The target was basic phospholipase A2 PC17 from Laticauda laticaudata.

Target sequence: NLIQFTYLIECANKGRRTSFNYADYGCYCGIGGSGTPVDKLDRCCKTHDECYAQAEKKGCYPKLTMYNYYCGEGGPYCNSKTECQRFVCDCDVRAADCFARYPYNNKNYNINTSKRCK

Starting minibinder: GPLSRAEILEKAKKLVKPDAVLEQAKRMHEDAKAAGAPEQKVKLLGRFVKTFKEEIGKVEREPSNVSPEELEAIKEGFRQQ

Predicted complex (target, then binder):
């Protein structure tokens, strides 16, 4: 679920950034999404949004589903049993790892999405 | 055994107490407000409360698409990993 996702983000970032950094970034990180991603971090969010859309199409509830995971030295890992739990956990781990891989550009936080995300 | 759509909906309403997740979000939101946390954190937590309420509503409206396993995963309380 979304609370667990915040923990995965912080696990992958190894404490460098809180989940709040990604709550309103670019065109896709946060609520909704449209237009061309502004950078590679924003592309991580678009991919995550698409992963959630696929989960919903399969009958999963990605924002609510409780899954099992752990935070190891190499970052977050999924340990989930059901198809929905595994699919959603994989969406979140991939996004958390993606966020940690690319630079965070402060100028892309809280942009004017109605003007810039067409 | 095979349950009708109406029976699945009724079980979802009675058994889907994602109270653990929704109550956790509500508590986190109230604690952040009481602690004077940064506005961005308070807004995010308030958005979680709203989002969880909305998603629970989807489960209640479309119970025929919810497998027993997914229903259990939704209502299972948060466990520290």
């Amino acid at each position: 679920n979304l609370i667990q996702f915040t923990y995965l983000i912080e696990c992958a970032n190894k404490g460098r950034r809180t989940s709040f950094n990604y709550a309103d970034y670019g065109c896709y990180c946060g609520i909704g999404g449209s237009g061309t991603p502004v950078d590679k971090l924003d592309r991580c969010c678009k991919t995550h949004d698409e992963c959630y859309a696929q989960a919903e199409k399969k009958g999963c509830y990605p924002k609510l589903t409780m899954y099992n995971y752990y935070c190891g030295e190499g970052g977050p890992y999924c340990n989930s049993k059901t198809e929905c739990q595994r699919f959603v956990c994989d969406c979140d781990v991939r996004a958390a790892d993606c966020f940690a891989r690319y630079p965070y550009n402060n100028k892309n936080y809280n942009i004017n999405t109605s003007k810039r995300c067409k | 055994g095979p349950l009708s759509r109406a029976e699945i909906l009724e079980k979802a309403k009675k058994l889907v107490k994602p109270d653990a997740v929704l109550e956790q979000a509500k508590r986190m939101h109230e604690d952040a407000k009481a602690a004077g946390a940064p506005e961005q954190k308070v807004k995010l937590l308030g958005r979680f409360v709203k989002t969880f309420k909305e998603e629970i509503g989807k489960v209640e409206r479309e119970p025929s698409n919810v497998s027993p396993e997914e229903l259990e995963a939704i209502k299972e309380g948060f466990r520290q990993q």

All structures and binding changes described here were predicted by computation, not measured.

Trial 1, Q40R, ranked far worse than the starting design. In the binder's second helix, Q40 had rested against target Y109 and hydrogen-bonded to it. The mutant could not be placed reliably on the target, so no contacts explained the drop. The starting design remained the incumbent.

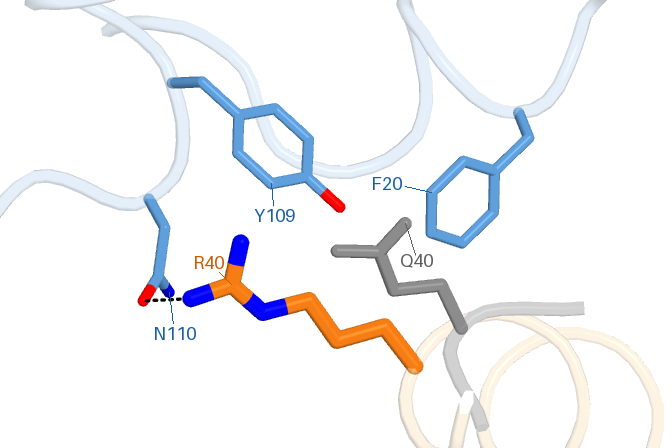
Q40R with target F20, Y109 and N110, showing the old side chain in gray, the new one in orange and target residues in blue. The close-ups each come from a single predicted structure, whose polar contacts are dashed; some don't hold up in repeat predictions, and the text doesn't count them.

Trial 2, K14Q/K17E/Q40R/E54R, came out ahead in the prediction and became the incumbent. The binder shifted, and R40 kept both interactions with target Y109 while adding contact with target F20 and a hydrogen bond to target N21. Of the previously unengaged positions, Q14 reached target Y61, E17 stayed free, and R54 sat near the like-charged target K63. Arginine at 40 thus seemed to depend on its context, and no single mutation could be credited.

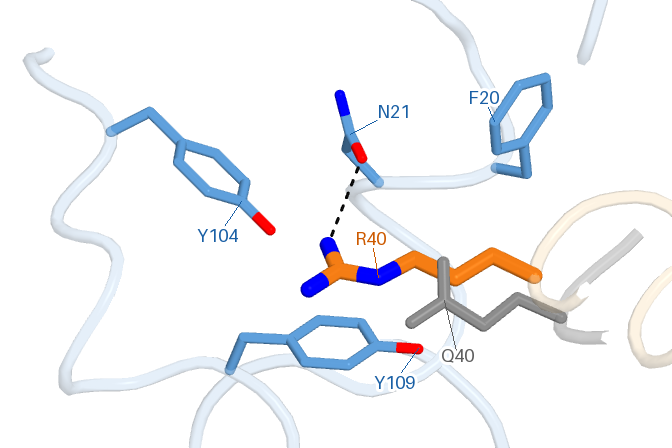
Q40R with target F20, N21, Y104 and Y109.

With P18F in trial 3, predicted affinity rose sharply. The proline, in the first helix, had made no lasting contact, whereas phenylalanine lay against target Y61 and L64. Its ring probably buried more of this aromatic and aliphatic patch, and removing proline may also have steadied the helix. P18F was carried forward.

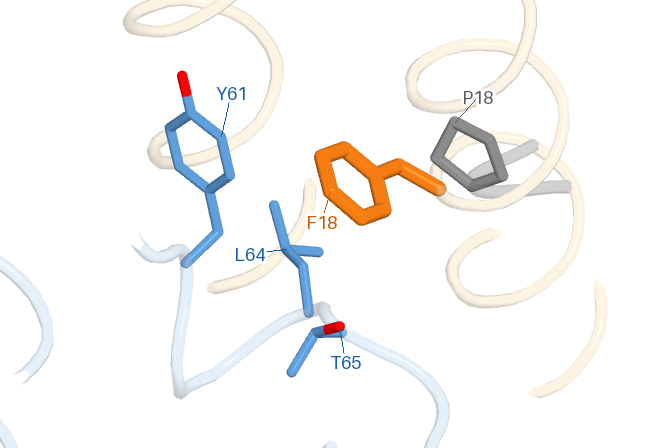
P18F with target Y61, L64 and T65.

Trial 4, Q14Y/E17V/K43H/I56W, was predicted to destabilize the complex greatly and was dropped. Y14 engaged target Y61 more fully than glutamine had, but V17 lost a faint contact with target M66, and position 43 stayed unengaged. W56 only grazed target L64, where isoleucine had fitted closely. Other binder residues lost contacts with target I3, F20 and M66, suggesting a wider disturbance, perhaps from the bulky tryptophan.

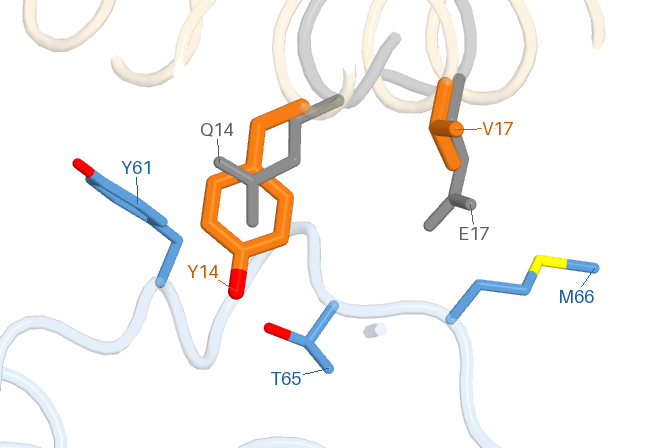
Q14Y/E17V with target Y61, T65 and M66.

In trial 5, L44V left predicted affinity essentially unchanged, and leucine stayed. Valine still reached target F20 and A23 from the second helix, although binder P38 and R40 lost touch with that phenylalanine. A smaller aliphatic group apparently sufficed.

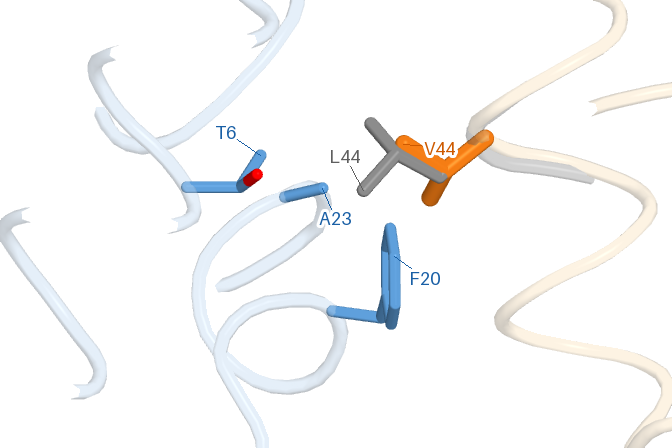
L44V with target T6, F20 and A23.

Trial 6, Q14N/L44Y/V59L/E62W, probably ranked worse and was not kept. Y44 preserved leucine's contacts and added a hydrogen bond to target S19, while N14 and L59 met target Y61 much as before. However, W62 gave up glutamate's contact and hydrogen bond with that tyrosine, and binder R40 parted from target N21 and Y109. These losses may have outweighed the new bond.

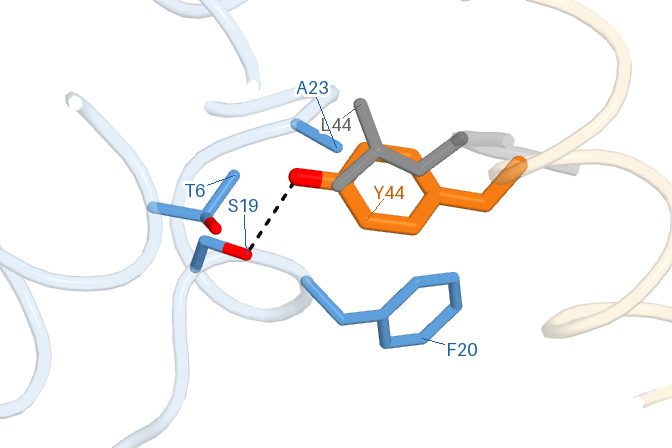
L44Y with target T6, S19, F20 and A23.

S4T/E30R/E39P, in trial 7, ranked level with the incumbent, which stayed. None of these positions touched the target consistently, before or after. Binder R40 lost its hydrogen bond to target N21, hinting that this bond mattered little.

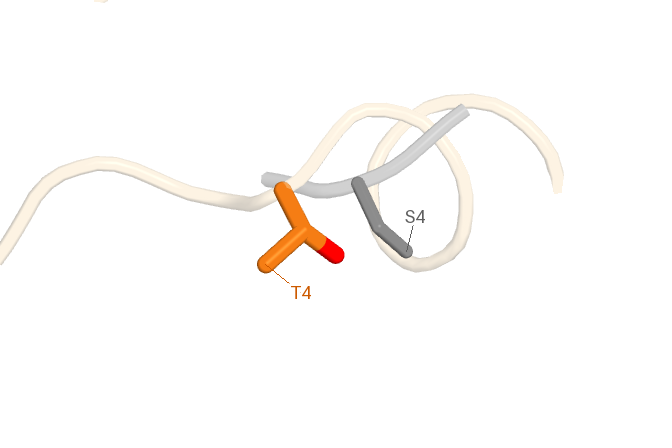
S4T, with no target residue near enough to draw.

Trial 8, Q14D/R40K/F48L/K53E, made no clear difference to the prediction and was set aside. K40 still reached target Y109, but not target F20 or N21. In the second helix, F48 had spanned target L2, I3 and T6, of which leucine retained only L2. Position 14 still skimmed target Y61, and 53 remained free. The lost contacts were either dispensable or offset, perhaps because binder R54 no longer sat near target K63.

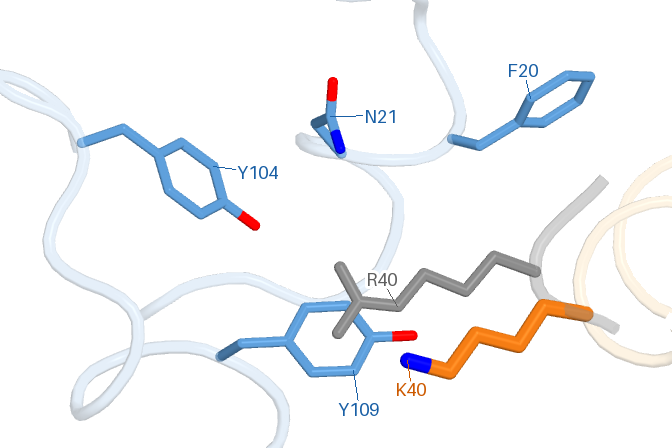
R40K with target F20, N21, Y104 and Y109.

In trial 9, E17F/F48W/F52Y/I56V came out far behind in the prediction and was discarded. The binder adopted a different pose. Position 48 moved from target L2, I3 and T6 to target Y61, L64 and T65, while position 17 left target M66 for L2 and I31. Y52 traded target L2 for N1, and V56 traded target L64 for I3. The larger aromatics may not have fitted the original arrangement.

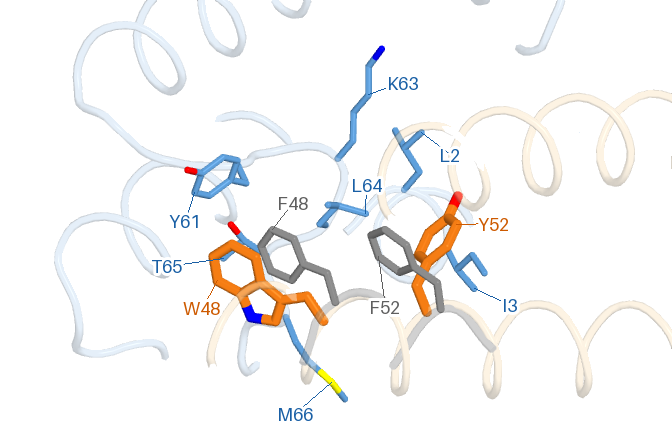
F48W/F52Y with target L2, I3, Y61, K63, L64, T65 and M66, the old binder overlaid on the new pose.

With Q24E/M28Q/K41E in trial 10, predicted affinity fell, and the incumbent stood. Q24 and M28, in the first helix, had both leaned on target I3. E24 lost that contact, whereas Q28 kept it and hydrogen-bonded to target Y7. E41 stayed against target F20, but neighboring R40 lost target N21 and Y109. Carboxylates are costly to strip of water, so they may have suited these nonpolar surfaces poorly.

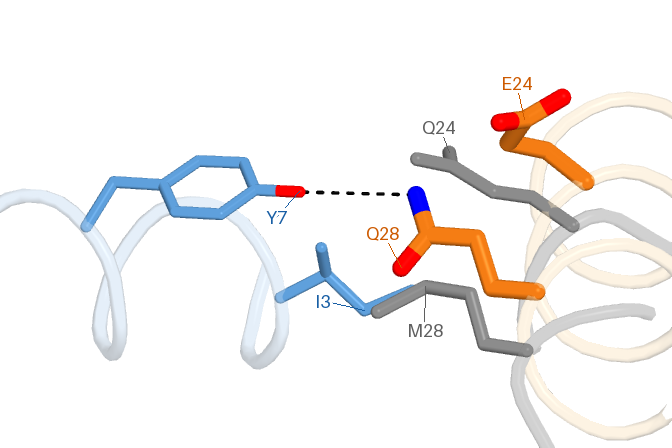
Q24E/M28Q with target I3 and Y7.

Trial 11, S4T/E39P/P63A, ranked slightly better and became the incumbent. Positions 4 and 63 lay in loops, and 39 at the start of the second helix, where proline is often well tolerated. None engaged the target steadily in either design, so their contacts did not explain the gain.

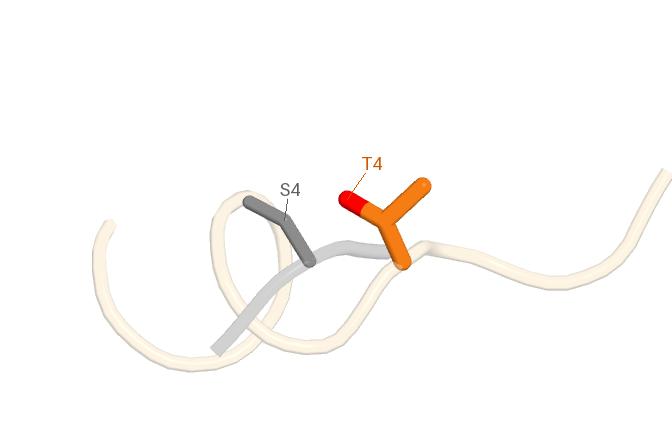
S4T, with no target residue within drawing range.

V21I/R47K/E55D, in trial 12, was predicted to destabilize the complex slightly and was not adopted. V21 had nestled against target N1 and M66, whereas isoleucine made only glancing contacts. K47 kept target I31 but lost arginine's hydrogen bond to the backbone of target A23. The shorter D55 lost a salt bridge to target K63 and scarcely reached target L64. Even conservative substitutions could evidently alter reach and fit.

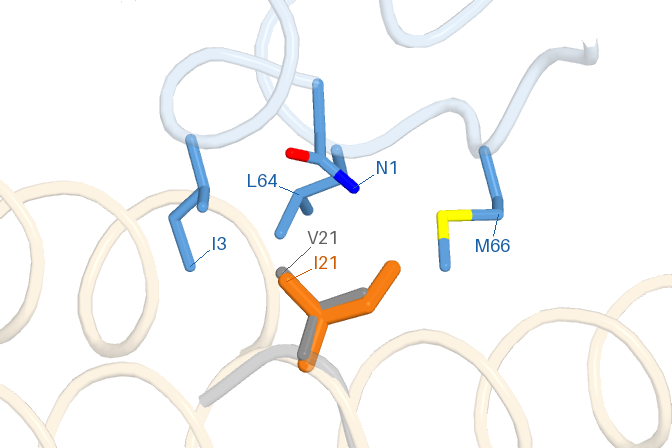
V21I with target N1, I3, L64 and M66.

Trial 13, K11I/E17F/F18W/F48I, ranked far worse and was rejected. In the incumbent, K11 had hydrogen-bonded to target Y61, and E17 to the backbone of target M66. Their nonpolar replacements formed neither bond. W18 still covered target Y61 and L64, while I48 retained only target L2. Binder V21 and Q24 also lost their contacts, suggesting a poorly seated first helix, despite a new salt bridge from binder R47 to target D24.

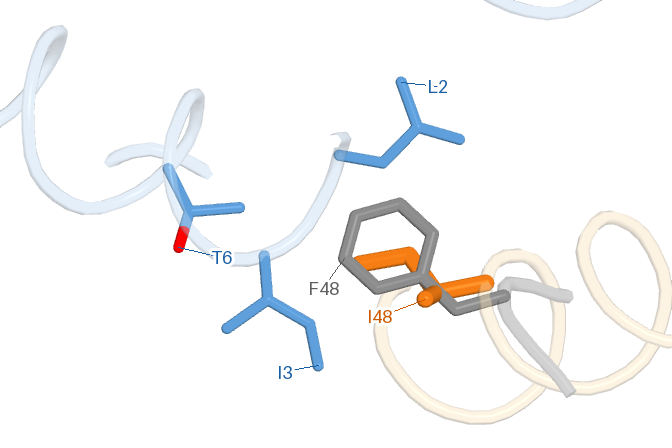
F48I with target L2, I3 and T6.

In trial 14, F48I alone left the ranking about where it was, and phenylalanine stayed. Isoleucine again lost target I3 and T6, while binder T51 and F52 picked up target L2 and N1, respectively, possibly compensating. The previous drop therefore probably arose from the other mutations or from the combination.

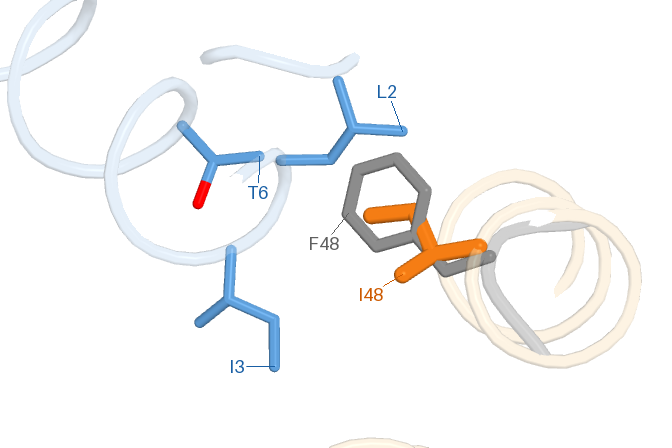
F48I with target L2, I3 and T6.

With E55D alone in trial 15, predicted affinity held steady, and glutamate was retained. Aspartate kept target L64 and lost the salt bridge to target K63, but also escaped the like-charged target E56. These effects may have canceled, and this mutation alone did not account for trial 12.

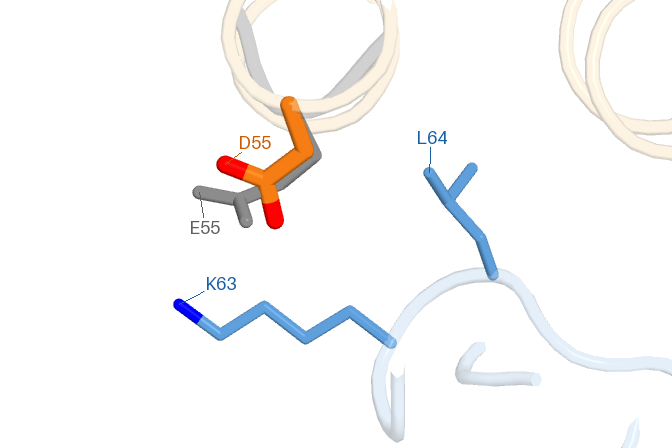
E55D with target K63 and L64.

Trial 16, F48L, came out about even in the prediction and was not carried forward. Like isoleucine, leucine kept target L2 while giving up I3 and T6, suggesting that position 48 did not require an aromatic ring.

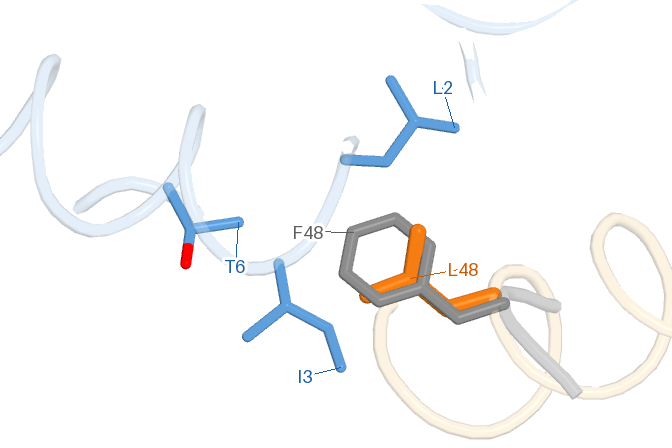
F48L with target L2, I3 and T6.

The best design overall came from trial 11. It carried S4T/K14Q/K17E/P18F/E39P/Q40R/E54R/P63A and ranked far better than the start, with a confidently predicted interface.

Final sequence: GPLTRAEILEKAKQLVEFDAVLEQAKRMHEDAKAAGAPPRKVKLLGRFVKTFKREIGKVEREASNVSPEELEAIKEGFRQQ

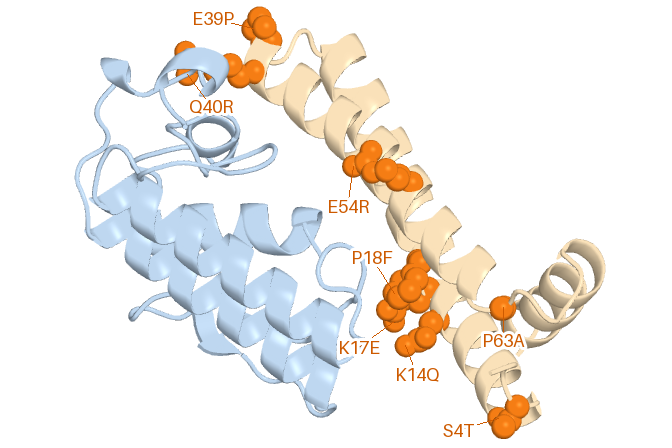
The final complex, with the target in pale blue, the binder in pale orange and side chains differing from the start as orange spheres.

The predictions favored a binder that covered the target's hydrophobic patches with well-fitted side chains. The clearest gain was phenylalanine at binder position 18, against target Y61 and L64, a patch shared with binder F52, I56 and V59. Target L2 accepted phenylalanine, leucine or isoleucine at position 48, and target F20 and A23 accepted leucine or valine at 44. Binder V21 fitted against target N1 and M66, and the uncharged Q24 and M28 covered target I3.

Around this core, the favored design kept long polar side chains: K11 and E62 hydrogen-bonded to target Y61, R40 to target Y109, and E17 and R47 to the target backbone. The predictions argued against replacing such residues with nonpolar ones, crowding the interface with larger aromatics, or adding acids beside target I3 and F20, although each warning came from combined mutations. Arginine at 40 was favored only alongside other changes.